# Designing a nanobody against the Veg protein

The target is the Veg protein from the Terrabacteria group: MNISDIRDEIKSLVNKEIMLKVSGSRAKTTMMKGIVNEVYSNIFTVLVDGVNKSFTYADVAIGDVCIYHM

The starting nanobody, numbered sequentially like the target, is: QVQLQESGGGLVQAGGSLRLSCAASGRDVDKYTYGWFRQAPGKEREFVAAISPIGSRTKYVDSVKGRFTISRDNSKNTVYLEMNSLKPEDTAVYYCGATKILLLHQVTPSSIDYWGQGTQVTVSS

The two are predicted to dock like this:
């Protein structure tokens, strides 16, 4: 488990615009653009269309949340 | 639309060193994450090292830590893999890969958008 490494990488992206791919059930995915806002112990936030959305580092580790360059 | 060309492979004795280069050309090549991967006969292509677009973060597979160094020179659009203290088990075809993935933890063979053709590294006893 490398949660702290993932957190450190996301911390380097604070205030940068990114693309997220979020995997749902039955192979459905959602693409969203946002600005990395805050980094906490177990979650980080991304400002998407004026709304802060929360994501866990665990979901990033298993690939349910993927982070791309704009 | 990114094109990658590896060079620098060859035959070297155990304990020796090689430096691989990956020349990138195309659109926005400075904004990609790059990785080095290797494939030995009869095995799947495995992750070796990756470097972020700015070059501030790197990641290595445990078996090469302390021996291999990934770097990039964005003025030349080139990524390097300096391989020291080479072992016979490092023998493989080495591939450069480019991806829009930003997080190095998420860089895997399946996440690569563009591949080079590969360069053979052979380490003899």

All structures here are modeled, so every effect on binding is a prediction rather than a measurement.

## Leucine 104 to glutamate, glutamine 106 to tyrosine

What happens when two neighbors in the nanobody's CDR3 loop change together? The pair is predicted to be severely damaging, and the starting design remains the reference for comparison.

Leu104 lies against target Glu9, while Gln106 hydrogen-bonds to the target backbone at Val60, Val65 and Ile67. The variant cannot be placed reliably. Charge repulsion and lost hydrogen bonds are plausible causes, but the mutations cannot be judged separately.

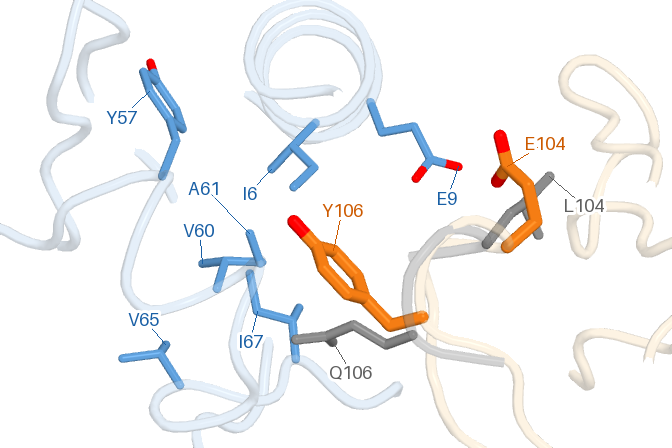
Leucine 104 to glutamate and glutamine 106 to tyrosine, overlaid on the earlier pose near target Glu9, Val60, Val65 and Ile67, with old side chains gray, new ones orange and target residues blue. Dashes in these pictures mark polar contacts in a single prediction; some don't hold up in repeat predictions, and the text doesn't count them.

## Histidine 105 to asparagine

Does an amide suit this CDR3 position better than a ring? The mutation is predicted to be advantageous and becomes the reference.

Like histidine, Asn105 touches target Ile6 and bonds through its backbone to target Glu9. Its side chain adds a hydrogen bond to that glutamate, which may explain the gain.

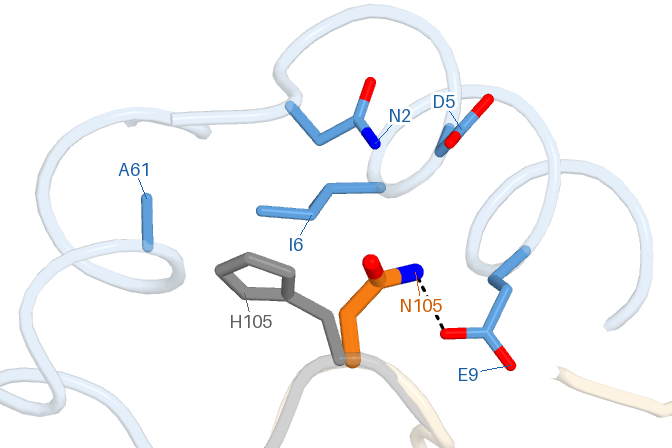
Histidine 105 to asparagine, beside target Ile6 and Glu9.

## Leucine 102 to arginine

Can this CDR3 position take a charge? Arginine is predicted to be damaging.

Leu102 nestles among target Leu13, Ile67, Tyr68 and His69, pairing backbones with Ile67. Arginine keeps these contacts and hydrogen-bonds to His69, while binder Leu104 stops packing against target Glu9. The new bond probably cannot repay putting a charge in largely hydrophobic surroundings.

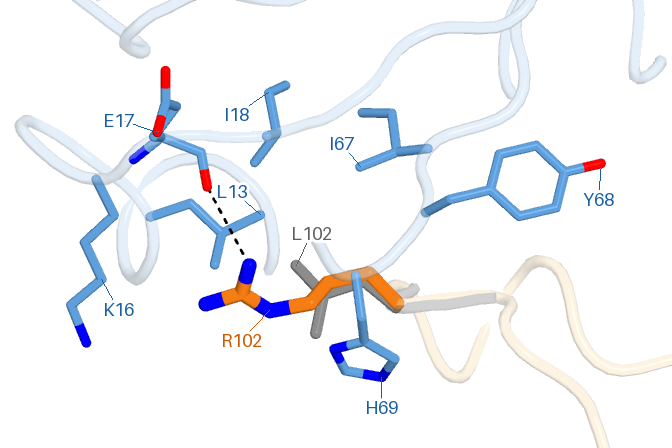
Leucine 102 to arginine, among target Leu13, Ile67, Tyr68 and His69.

## Isoleucine 101 to phenylalanine

Would an aromatic ring help next door? The prediction is that it is damaging.

Ile101 rests on target Tyr68, and phenylalanine reaches target Cys66 as well. The contacts do not explain the loss, though the CDR3 backbone may prefer isoleucine's branched shape.

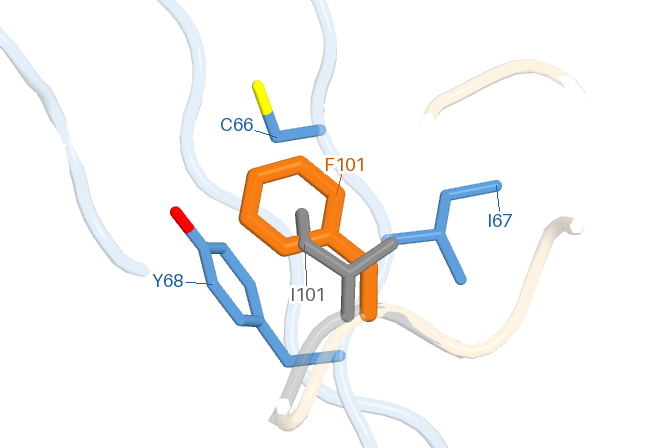
Isoleucine 101 to phenylalanine, beside target Cys66 and Tyr68.

## Leucine 102 to phenylalanine

What if position 102 grows but stays hydrophobic? This trial is predicted to be severely damaging.

Phenylalanine retains leucine's contacts and adds target Ile18, while binder Gln106 picks up target Cys66. Touching more residues need not mean fitting better, and the rigid ring may be the wrong shape here.

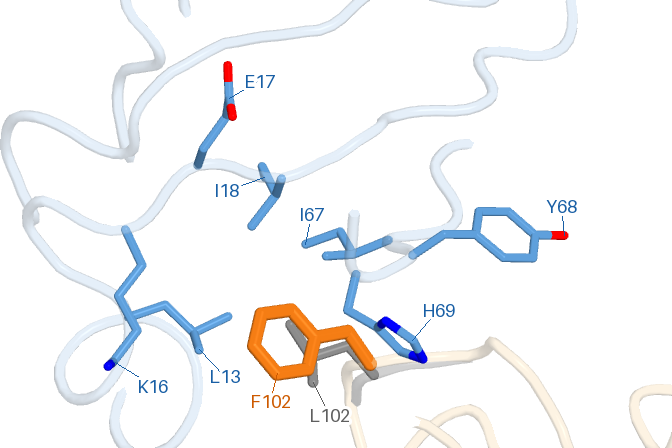
Leucine 102 to phenylalanine, among target Leu13, Ile18, Ile67, Tyr68 and His69.

## Leucine 102 to glutamine

How does a neutral, polar side chain fare there? Glutamine is predicted to be damaging, so leucine stays.

It preserves the old contacts and hydrogen-bonds to target His69, and binder Asn105 gains a bond to target Asn2. Together, the substitutions suggest that this site rewards both leucine's shape and its nonpolar character.

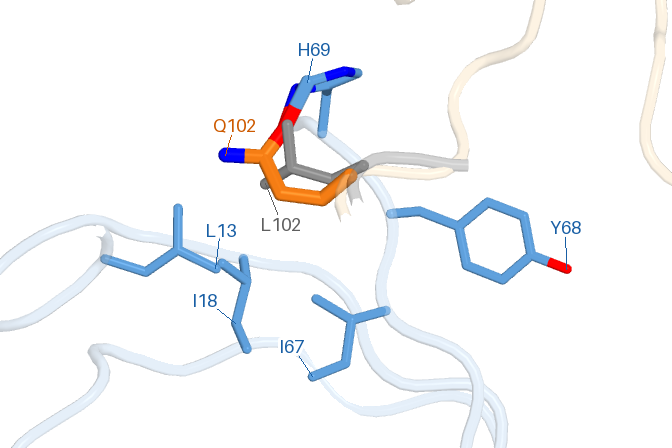
Leucine 102 to glutamine, among target Leu13, Ile67, Tyr68 and His69.

## Glycine 55 to glutamate

What comes of adding a side chain in CDR2? It is predicted to be advantageous, and Glu55 joins Asn105 in the reference.

Gly55 has no lasting contact, whereas glutamate leans on target Ser12. Binder Ile54 now meets target Lys16, and binder Arg57 reaches target Asp8 but loses its salt bridge to target Glu9. Broader packing along the target's helix seems to outweigh that loss.

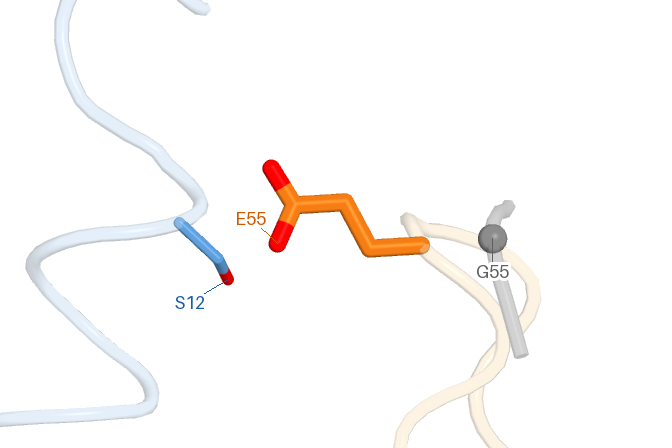
Glycine 55 to glutamate, beside target Ser12.

## Leucine 104 to lysine, glutamine 106 to asparagine

Can CDR3 use a positive charge near target Glu9, together with a shorter amide? The combination is predicted to be severely damaging.

No dependable binding arrangement emerges. Lysine gives up leucine's compact nonpolar surface, and asparagine may fall short of the target backbone that Gln106 reaches. Either or both could be responsible.

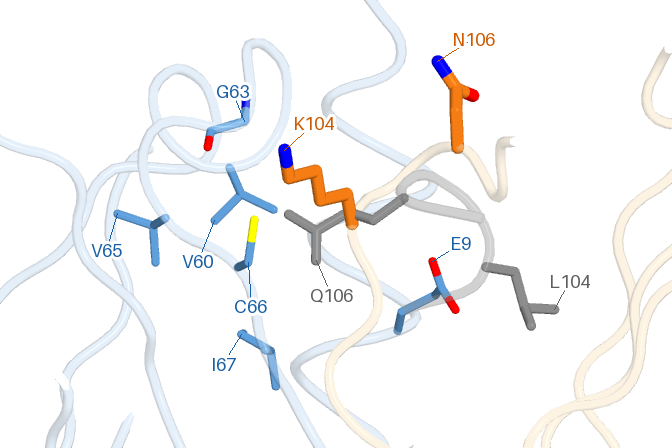
Leucine 104 to lysine and glutamine 106 to asparagine, overlaid on the earlier pose near target Glu9, Val60, Val65 and Ile67.

## Leucine 104 to tyrosine

What does tyrosine do at 104 with nothing else changed? The models predict a damaging effect.

It keeps leucine's packing and backbone hydrogen bond with target Glu9. Binder Glu55 gains a salt bridge to target Lys16, but binder Arg57 loses its packing on target Asp8 and Glu9. The ring may unsettle the neighboring CDR2 loop.

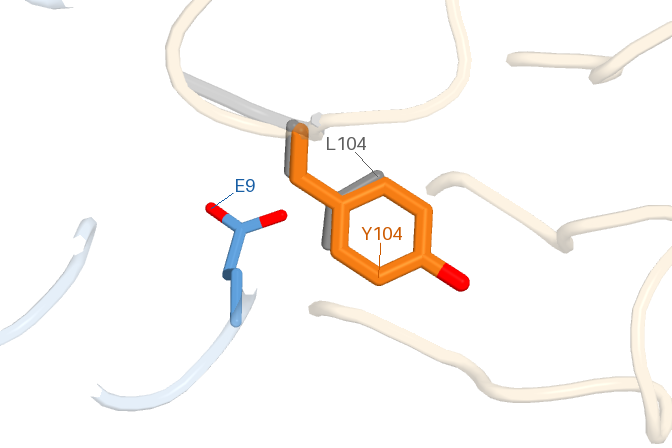
Leucine 104 to tyrosine, beside target Glu9.

## Lysine 31 to leucine

Does the charge at this CDR1 position matter? Leucine is predicted to be tolerated, with essentially no change, and the reference keeps lysine.

Both side chains lie against target His69, suggesting that a stretch of hydrocarbon is enough.

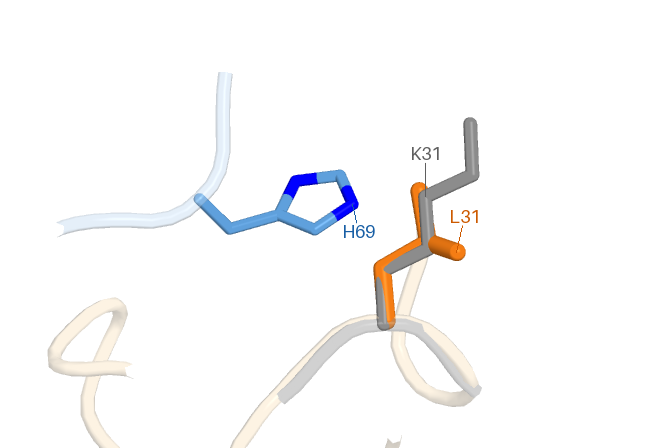
Lysine 31 to leucine, beside target His69.

## Asparagine 105 to serine, aspartate 113 to alanine

What if both CDR3 side chains shrink? The pair is predicted to be tolerated but no better, so it is not carried forward.

Ser105 keeps both kinds of hydrogen bond to target Glu9, which may be what counts. It trades target Ile6 and Asn2, which Asn105 contacts in this reference, for target Met1. Binder position 113 stays out of steady contact throughout.

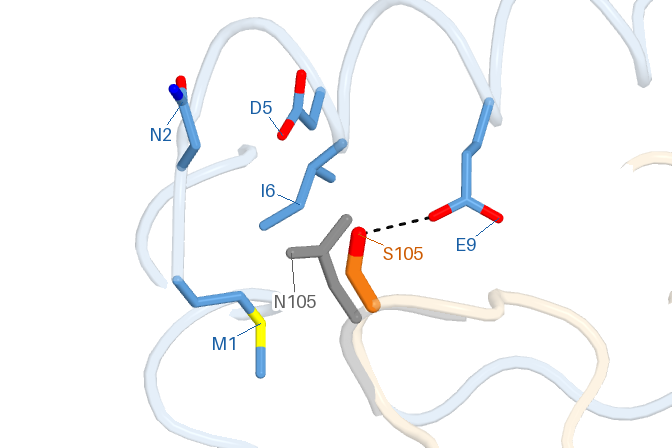
Asparagine 105 to serine, near target Met1, Asn2, Ile6 and Glu9.

## Leucine 104 to histidine

Would a smaller, polar ring fit? Histidine is predicted to be severely damaging.

The backbone bond to target Glu9 survives, but leucine's packing disappears. As with tyrosine, binder Arg57 loses its packing on target Asp8 and Glu9. New contacts with target His69 and Lys16 do not compensate, which suggests that rings sit poorly here.

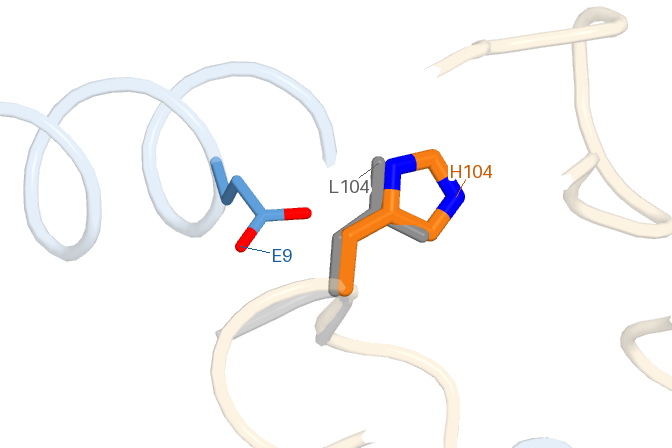
Leucine 104 to histidine, beside target Glu9.

## Isoleucine 101 to alanine, leucine 103 to alanine

How much depends on the side chains flanking Leu102? Trimming both is predicted to be severely damaging.

Ile101 covers target Tyr68, and Leu103 sits among target Glu9, Ile10 and Ile67. With alanines, the modeled complex becomes unreliable. Lost hydrophobic packing is the likely cause, though each position's share is unknown.

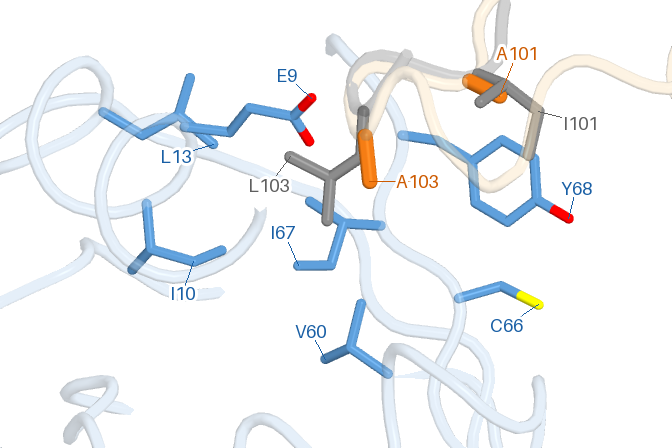
Isoleucine 101 and leucine 103 to alanine, near target Glu9, Ile10, Ile67 and Tyr68.

## Lysine 100 to leucine, leucine 104 to threonine

What follows when CDR3 drops a charge and gains a hydroxyl? Together, the mutations are predicted to be advantageous, and both enter the reference.

Leu100 keeps lysine's backbone pairing with target His69. Thr104 retains the backbone bond to target Glu9 and replaces leucine's packing with a side-chain hydrogen bond. A small donor plausibly suits that carboxylate, but neither mutation can take sole credit.

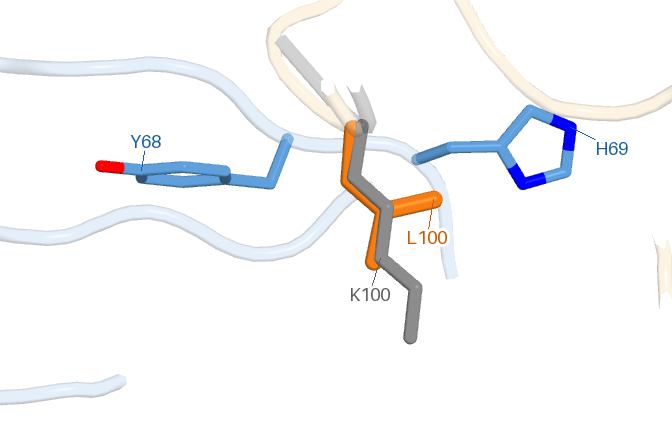
Lysine 100 to leucine, beside target Tyr68 and His69.

## Isoleucine 101 to serine

Does a small hydroxyl suit position 101? Here the predicted effect is damaging.

Serine still touches target Tyr68, while binder Leu102 and Thr104 gain packing on target Ile18 and Glu9, respectively. It probably offers the tyrosine ring too little nonpolar surface.

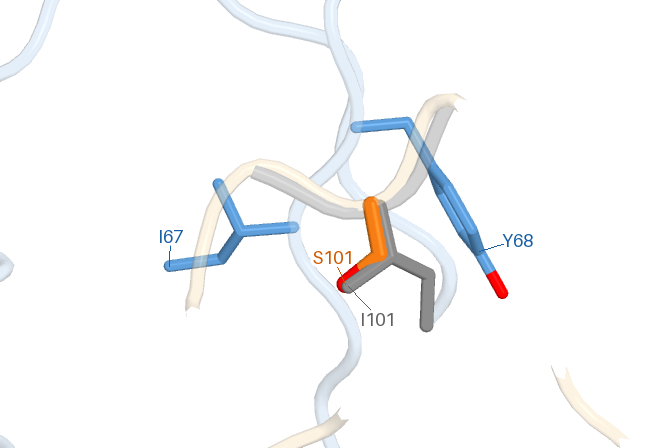
Isoleucine 101 to serine, beside target Tyr68.

## Isoleucine 101 to threonine

Is keeping isoleucine's branch point enough? Threonine is also predicted to be damaging.

The contact with target Tyr68 persists, so the contacts alone give no explanation. Alongside phenylalanine and serine, the result suggests that isoleucine's size, shape and hydrophobicity matter together.

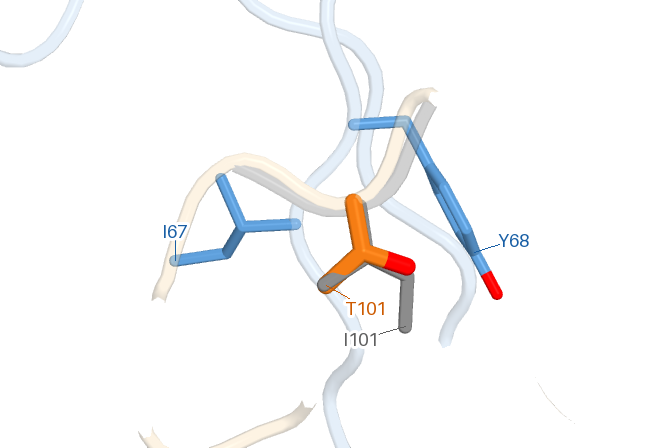
Isoleucine 101 to threonine, beside target Tyr68.

## What the target wants

The best design combines Glu55, Leu100, Thr104 and Asn105. It has a confidently modeled interface and is predicted to bind far better than the start: QVQLQESGGGLVQAGGSLRLSCAASGRDVDKYTYGWFRQAPGKEREFVAAISPIESRTKYVDSVKGRFTISRDNSKNTVYLEMNSLKPEDTAVYYCGATLILLTNQVTPSSIDYWGQGTQVTVSS

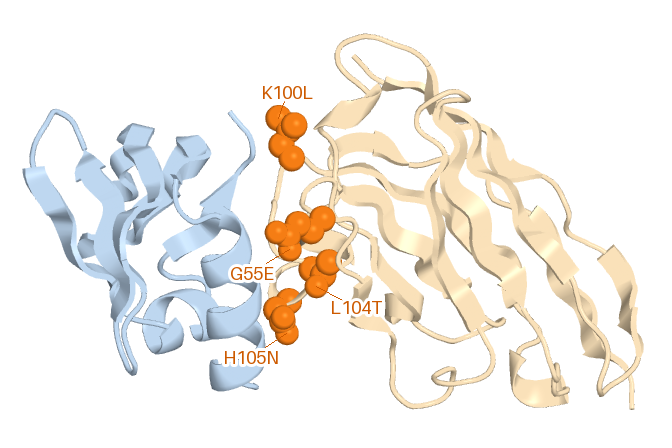
The final complex, with the target pale blue, the binder pale orange and the changed side chains as orange spheres.

The predictions favor a CDR3 that pairs backbones with target Ile67 and His69 and presents aliphatic side chains: Ile101 on target Tyr68, Leu102 beside target Leu13, and Leu103 against target Ile10 and Ile67. They also favor small hydrogen-bond donors facing target Glu9, as at binder position 105 and perhaps 104. Binder Gln106 appears worth keeping for its bonds to the target backbone, although it is never changed alone.

In CDR2, the models prefer glutamate to glycine at 55, against target Ser12, while CDR1 position 31 accepts lysine or leucine. They disfavor rings at binder positions 101, 102 and 104, polar replacements at 101 and 102, and trimming 101 and 103 together, even where a substitution adds contacts.